# Side-chain changes in a nanobody directed at Campylobacter ClpP

The target is the ATP-dependent Clp protease proteolytic subunit (ClpP) from Campylobacter.

Target sequence: MANEISFHPNDIQTTLLADRNIFLYGEINQDICLATQKTLLYFDGIDDKSDINIYISGPGGSINDGLGLIDIMRTIKSRINVICVGQAASMSALIFLNGDRRYMMPNSQLMLHQPLGGASGQASNIELISKQILKLKARINNMISQNSALDLKRVESITDRDCYIDAQTALEYGLADDIIKPTKNRKTKNQIKRIANV

Starting nanobody, numbered sequentially: QVQLVESGGGLVQAGGSLRLSCAASGFTLRIWYMAWYRQAPGKQRELVAAIYVLGDTEYADFVKGRFTISRGNAKNTVYLQMNSLSVEDTAVYYCATLIRGRPRLFERYWGQGTQVTVSS

A model of the two together, with the target as the first chain:
């Protein structure tokens, strides 16, 4: 019996998946959201009592794909820990905010801003598109407010311009639940697993 | 059950001072926000002062430096020091808090209020 299993690249991914870790890195699009949704449903289906960990880092992306992922996150029974690494911006920040437990690495940050958009053409078409953009803005700001200690007026002020929020500020305003503290263990073997347990 | 108990209200002359206190109990989760609101007869309840979990504070414009919110040594207690009171400050003062109940939802809880009456 081998106490030290040979370590191959597939063994890293298999080991991380066995501990129910998902890495949601990069632009939010249909492909990554579908893969994440399938993995969430699979983990929940085989064990709905153990936590699932989503590490997130990225610039945001597709709003509809991100909102769909958020809907699935709210549907499953397993508790979801979301860990912000580096920066979670825009839709990536919104996915982070909707975790059951929301952790930030000490040097990580969130970036929140209002939706980008514009309209051109006939006046009636400009009016329609502008109404849609404003409805989306209100929906996003309500989501931020409902997932934080900030009332809607405060959220609107913060998102009116690009707002970079470090881990301490995020904790202050209830945008994060805790900050992952460095372990002073000299030679810990399971530090990644211990992050998932906090 | 979450309970908020205000104290320190009463009658005071204009220019005087009062110190309100609020103690929260009956919770198992972190308190993210504690605040004082007030409501005068016939008016809507309005924010007076708030303190967030790490100590950041927020004051209504009408406070103009006269009031100070602070957290006691016990994390579940908050104070409102009110100086230079005027008759316009007469209201019922309510303590409020935000607790994250279900993991994704913040819920607001209110105390029963304490009357502050400022006489000329």
């Amino acid at each position: 019996m081998a106490n030290e299993i040979s370590f191959h690249p597939n063994d890293i991914q298999t080991t991380l998946l066995a501990d129910r870790n998902i890495f949601l890195y990069g632009e939010i699009n249909q492909d990554i959201c579908l893969a994440t949704q399938k993995t969430l449903l699979y983990f929940d289906g085989i064990d709905d009592k153990s936590d699932i960990n989503i590490y997130i880092s990225g610039p945001g992306g597709s709003i509809n794909d991100g909102l769909g992922l958020i809907d699935i996150m709210r549907t499953i029974k397993s508790r979801i820990n979301v860990i912000c690494v580096g920066q979670a911006a825009s839709m990536s920040a919104l996915i982070f905010l909707n975790g059951d437990r929301r952790y930030m690495m000490p040097n990580s940050q969130l970036m929140l801003h209002q939706p980008l958009g514009g309209a051109s053409g006939q006046a009636s078409n400009i009016e329609l598109i502008s109404k849609q953009i404003l409805k989306l803005k209100a929906r996003i700001n309500n989501m931020i407010s409902q997932n934080s200690a900030l009332d809607l007026k405060r959220v609107e002020s913060i998102t009116d311009r690009d707002c970079y929020i470090d881990a301490q500020t995020a904790l202050e305003y209830g945008l994060a639940d805790d900050i992952i503290k460095p372990t002073k263990n000299r030679k810990t073997k399971n530090q990644i697993k211990r992050i998932a347990n906090v | 059950q979450v309970q908020l108990v205000e104290s320190g209200g009463g009658l005071v002359q204009a220019g005087g001072s009062l110190r309100l206190s609020c103690a929260a109990s009956g919770f198992t989760l972190r308190i993210w926000y504690m605040a004082w609101y007030r409501q005068a007869p016939g008016k809507q309840r309005e924010l007076v002062a708030a303190i967030y979990v790490l100590g950041d504070t927020e004051y209504a414009d009408f406070v103009k430096g006269r009031f100070t919110i602070s957290r006691g040594n016990a994390k579940n207690t908050v104070y409102l020091q009110m100086n230079s009171l005027s008759v316009e400050d007469t209201a019922v003062y309510y303590c409020a808090t935000l607790i994250r109940g279900r993991p994704r939802l913040f819920e607001r809880y209110w105390g029963q209020g304490t009357q502050v009456t400022v006489s000329s």

All structures and outcomes here are computed predictions, not measurements.

## Glutamate in place of Tyr52, isoleucine in place of Asp56

If these two CDR2 mutations were made, binding would be expected to suffer. Binder Tyr52 rests against target Ala149, Leu150, Glu172 and Tyr173 and hydrogen-bonds to Arg154. Binder Asp56 forms a salt bridge with that arginine and hydrogen bonds with target Glu172 and Tyr173. The candidate cannot be placed reliably, and neither mutation can be blamed alone. The starting design remains the current lead.

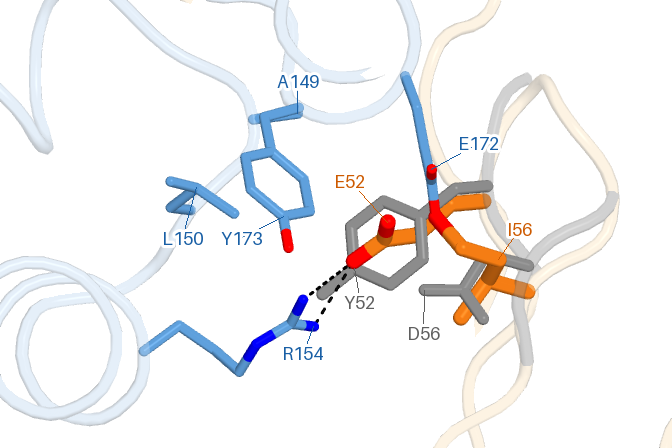
Glutamate and isoleucine (new, orange) in place of Tyr52 and Asp56 (old, gray), with target residues including Arg154, Glu172 and Tyr173 (blue). Dashes in these pictures mark polar contacts in a single prediction; a bond that most other predictions lack is treated as absent in the text.

## Leucine in place of Val53

Leucine at binder position 53 is predicted to improve binding greatly. Valine touches only target Glu172, whereas leucine also reaches Leu171. Nearby, binder Asp56 settles against target Tyr173 and escapes a close approach to the like-charged Glu172. The larger hydrophobic side chain may seat CDR2 better against this helix. The candidate becomes the current lead.

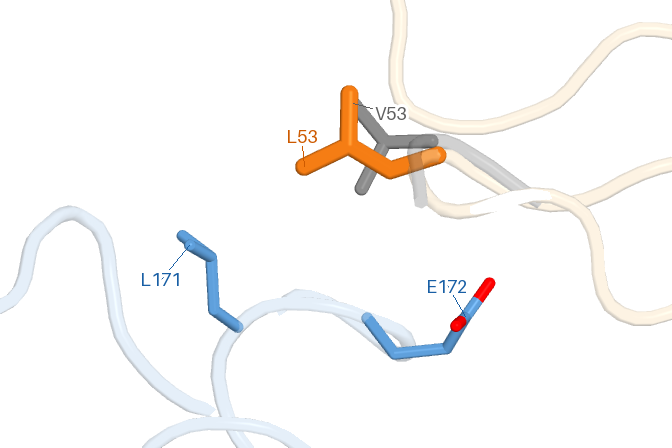
Leucine in place of Val53, with target Leu171 and Glu172.

## Glutamate in place of Phe106

This CDR3 mutation is a large predicted loss for binding. The phenyl ring lies across target Asn147, Ser148, Ala149 and Gly174, mostly small residues that leave room for a flat group. With glutamate, no dependable complex emerges, plausibly because a carboxylate covers less surface and is costly to strip of water. Phe106 stays.

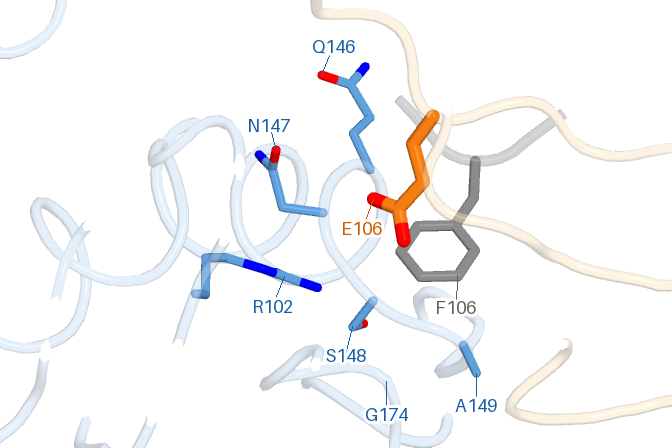
Glutamate in place of Phe106, with target Asn147, Ser148, Ala149 and Gly174.

## Glycine in place of Arg104

With glycine at binder position 104, predicted binding improves. The arginine forms a salt bridge with target Asp100 but also presses against the positively charged Arg74. Glycine only grazes target Gln146 and Asn147, while binder Arg100 gains packing against target Asp177. The lost salt bridge may not have been worth the accompanying repulsion. Gly104 is carried forward.

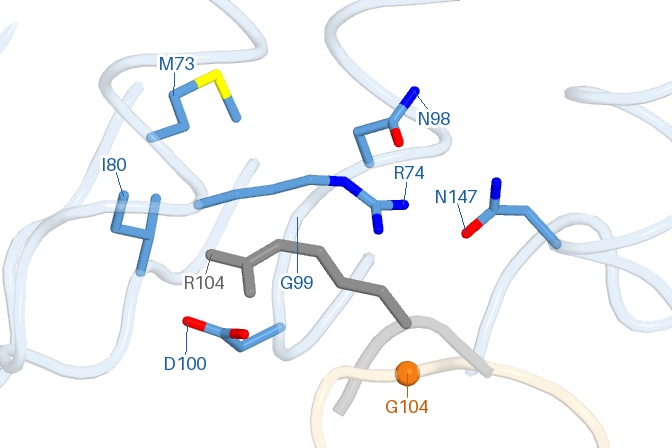
Glycine in place of Arg104, with target Arg74, Asp100 and Asn147.

## Isoleucine in place of Leu98

This mutation within CDR3 is expected to have a neutral influence on binding. Both isomers contact target Ala149, so the position of the branch seems to matter little. The current lead is unchanged.

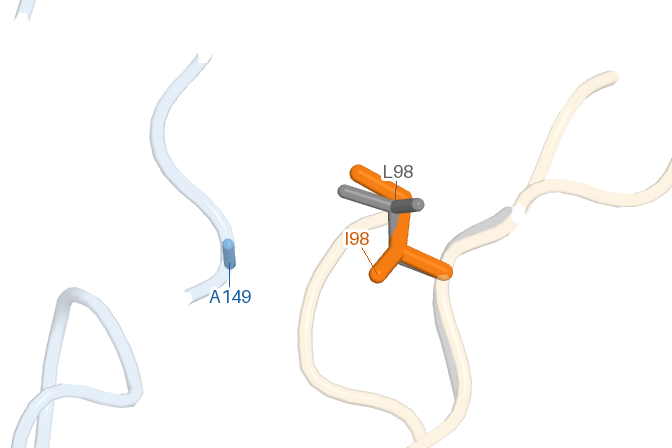
Isoleucine in place of Leu98, with target Ala149.

## Methionine in place of Tyr33, glycine in place of Pro103

If both mutations were made, binding would be expected to improve. Binder residue 33 merely brushes target Ala149 in either form. Pro103 makes marginal contact with target Asp100, whereas the backbone of Gly103 hydrogen-bonds to target Arg74. Binder Trp32 also trades a hydrogen bond to the backbone of target Leu171 for packing against that residue.

Freedom from the proline ring may let CDR3 make its new bond, although the two mutations are not tested separately. Both enter the current lead.

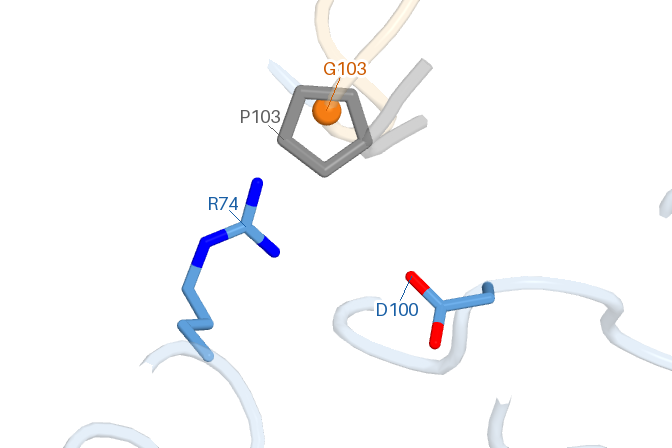
Glycine in place of Pro103, with target Arg74 and Asp100.

## Alanine in place of Leu98, lysine in place of Arg108

This CDR3 pair is predicted to improve binding. Alanine gives up most of the contact with target Ala149, but lysine forms a salt bridge with target Asp151, where arginine has no consistent partner. The binder's framework Tyr37 also gains a hydrogen bond to Asp151.

Contacts shift around target Arg154, which loses its hydrogen bond to binder Tyr52 and its salt bridge with Asp56 but gains packing from binder Glu58. Engaging Asp151 plausibly outweighs the losses, though the credit belongs to the pair. Both mutations are kept.

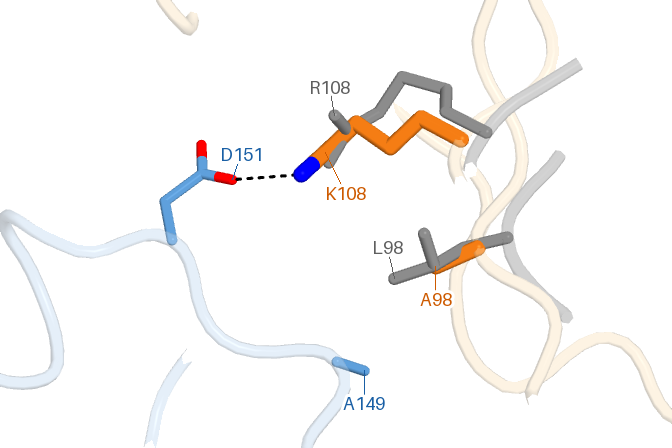
Alanine and lysine in place of Leu98 and Arg108, with target Ala149 and Asp151.

## Proline in place of Leu54

Proline at this CDR2 position is a severe loss for modelled binding. Leucine leans on target Gln168 and Glu172, and its backbone hydrogen-bonds to Glu172. Proline has no amide hydrogen to donate and restricts the shape of the loop, either of which could explain why the candidate finds no convincing fit. Leu54 is retained.

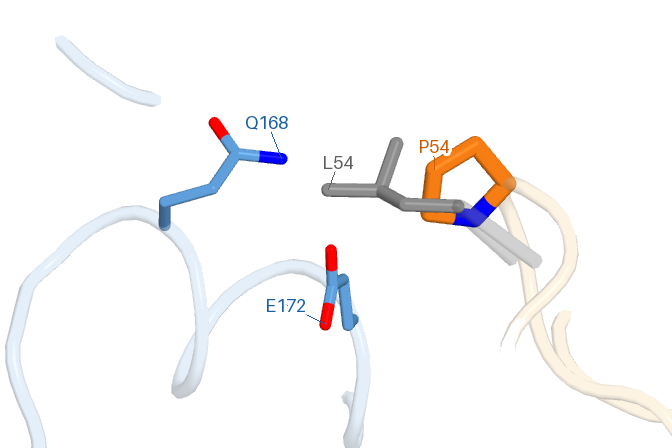
Proline in place of Leu54, with target Gln168 and Glu172.

## Threonine in place of Gly104

With threonine at binder position 104, predicted binding holds steady. Glycine scarcely reaches target Asn147, and threonine makes no lasting contact. The earlier gain here therefore seems to come from removing arginine rather than from any special property of glycine. The current lead keeps Gly104.

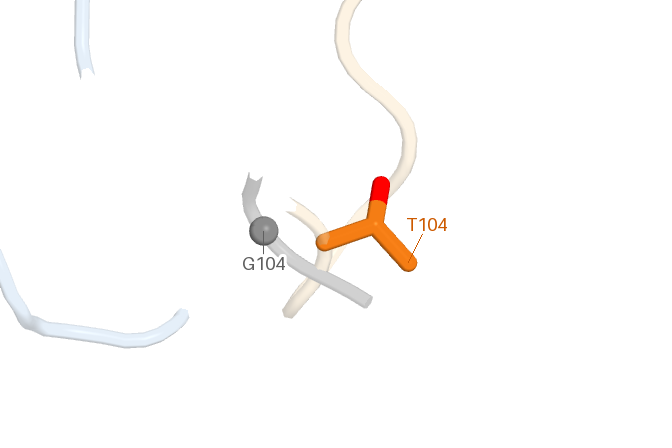
Threonine in place of Gly104, with no target residue near enough to be drawn.

## Isoleucine in place of Gly55, serine in place of Arg100

Together, these mutations within the binding loops are predicted to disfavor binding strongly. The backbone of binder Gly55 hydrogen-bonds to target Glu172. Binder Arg100 forms a salt bridge with target Asp177 and hydrogen bonds to the backbone of Gly99 and Asp100.

The candidate has no trustworthy placement. Serine is probably too short to replace the arginine's contacts, and isoleucine may strain the CDR2 turn, but the effects cannot be separated. Neither mutation is kept.

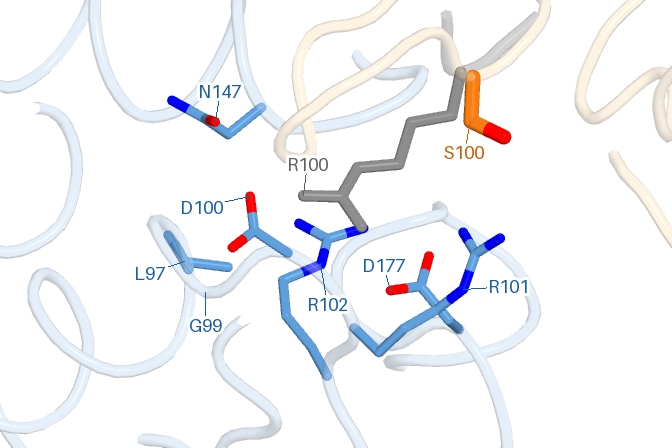
Serine in place of Arg100, with target Gly99, Asp100, Arg102 and Asp177.

## Threonine in place of Trp32

If this CDR1 mutation were made, predicted binding would be badly compromised. Tryptophan covers target Gly174 and Asp177, while threonine touches Ala149 instead. Binder Leu53 also loses its backbone hydrogen bond to target Glu172, and binder Asp56 comes close to that like-charged glutamate. The large indole thus appears to help position CDR2 as well as supply contacts of its own. Trp32 stays.

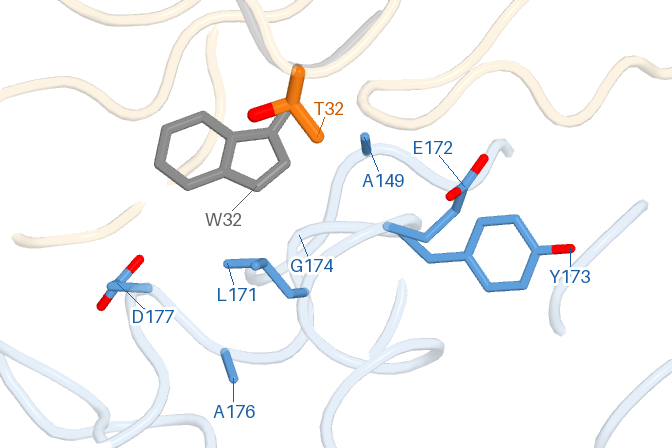
Threonine in place of Trp32, with target Ala149, Glu172, Gly174 and Asp177.

## Isoleucine in place of Leu53

Isoleucine here is predicted to make little difference to binding. It keeps the packing against target Glu172, though it lacks leucine's contact with Leu171 and backbone hydrogen bond to Glu172. Reaching Leu171 therefore cannot by itself explain leucine's advantage over valine, and side-chain size may matter more. Leu53 remains in the current lead.

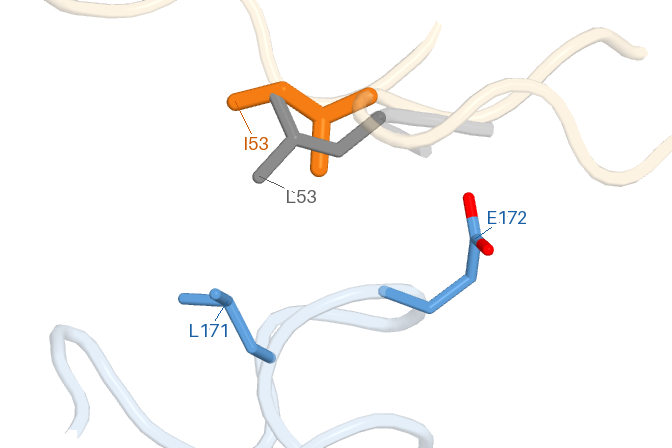
Isoleucine in place of Leu53, with target Leu171 and Glu172.

## Valine in place of Tyr52

This mutation is a major computed loss for binding. The binder's tyrosine spans target Ala149, Leu150, Glu172 and Tyr173, joining two stretches of the chain. Valine is hydrophobic but presumably too short to do the same, and the arrangement of the complex becomes uncertain. The candidate is set aside.

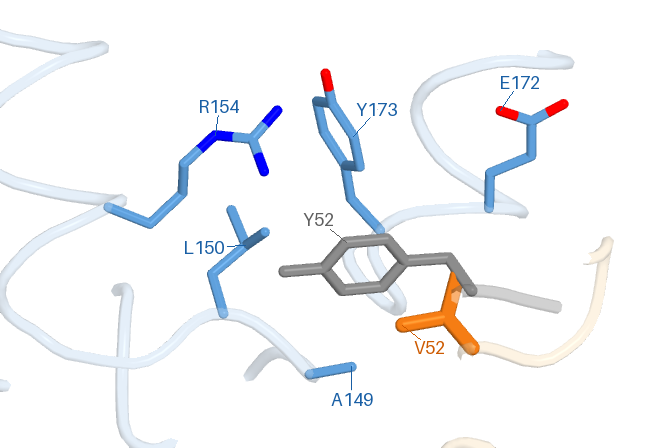
Valine in place of Tyr52, with target Ala149, Leu150, Glu172 and Tyr173.

## Lysine in place of Arg100

With lysine at binder position 100, binding is expected to hold steady. Lysine preserves the salt bridge with target Asp177 and the hydrogen bond to the backbone of Asp100, while giving up the bond to Gly99 and the packing against Arg102. A long, positively charged side chain appears sufficient. The current lead keeps arginine.

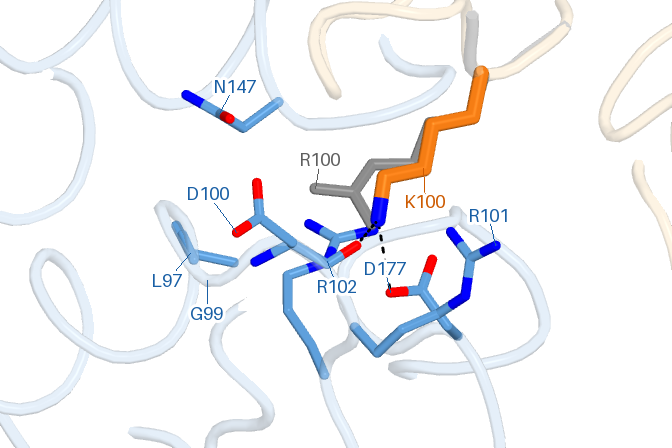
Lysine in place of Arg100, with target Gly99, Asp100, Arg102 and Asp177.

## Glutamate in place of Leu105

This mutation within CDR3 strongly disfavors predicted binding. Leucine lies against target Gln146, whereas glutamate finds no stable partner, and binder Leu54 loses its contact with target Gln168. That distant change suggests a shift in how the nanobody sits, but the contacts do not fully explain so large an effect. Leu105 is retained.

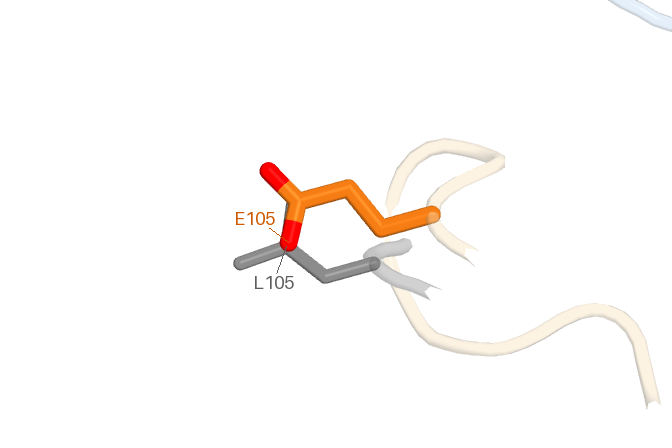
Glutamate in place of Leu105, with the old binder laid onto the new pose and no target residue close enough to be drawn.

## Aspartate in place of Tyr52

If aspartate were introduced here, binding would be expected to weaken greatly. The ring that covers target Ala149, Leu150, Glu172 and Tyr173 is removed, and no well-defined complex results. A negative charge near Glu172 may add a penalty, but valine also fares poorly, so loss of the ring is the likelier common cause. Tyr52 stays.

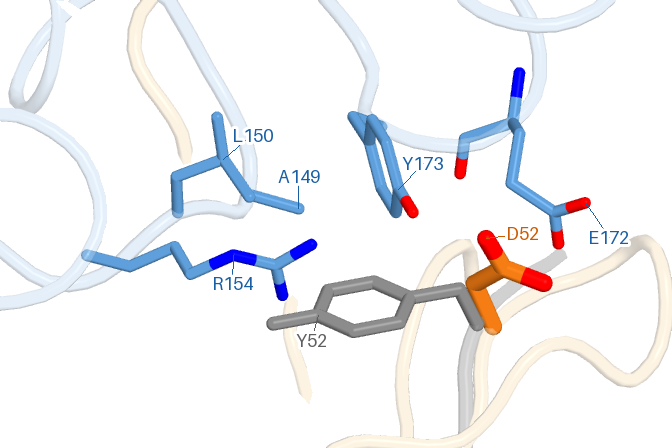
Aspartate in place of Tyr52, laid onto the earlier design's pose, with target Ala149, Leu150, Glu172 and Tyr173.

## The resulting design

The best design carries Met33, Leu53, Ala98, Gly103, Gly104 and Lys108. Its interface is modelled with confidence, and its predicted binding is far better than that of the starting nanobody.

Final sequence: QVQLVESGGGLVQAGGSLRLSCAASGFTLRIWMMAWYRQAPGKQRELVAAIYLLGDTEYADFVKGRFTISRGNAKNTVYLQMNSLSVEDTAVYYCATAIRGRGGLFEKYWGQGTQVTVSS

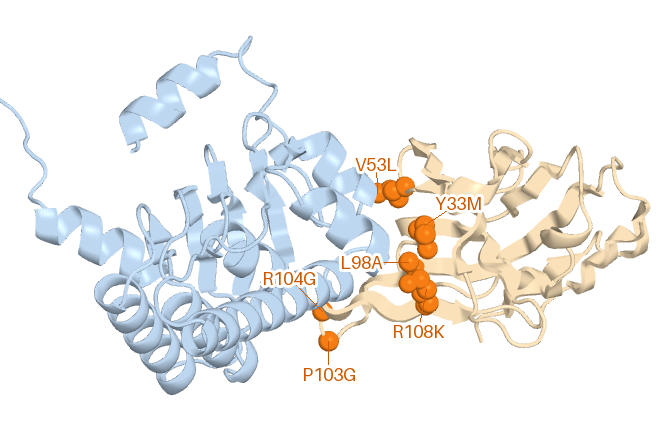
The final complex, with the target pale blue, the binder pale orange and side chains that differ from the start as orange spheres.

## What this target asks of a binder

The predictions favor aromatic side chains at binder positions 32, 52 and 106, covering the target surface around Ala149 and Gly174. In CDR2 they favor leucine or isoleucine at 53, followed by a backbone able to hydrogen-bond to target Glu172. In CDR3, leucine suits position 105.

Charges are favored where they meet a partner: arginine or lysine at binder position 100 for target Asp177, binder Glu58 for target Arg154, and binder Lys108, introduced with Ala98, for target Asp151. The binder's Gly103, introduced with Met33, is also favored, as is a small neutral residue at 104.

The predictions argue against shrinking the binder's three key aromatic residues, placing proline at 54 or glutamate at 105 or 106, and combining isoleucine at 55 with serine at 100. They also disfavor arginine at 104, where a salt bridge comes with a like charge close by.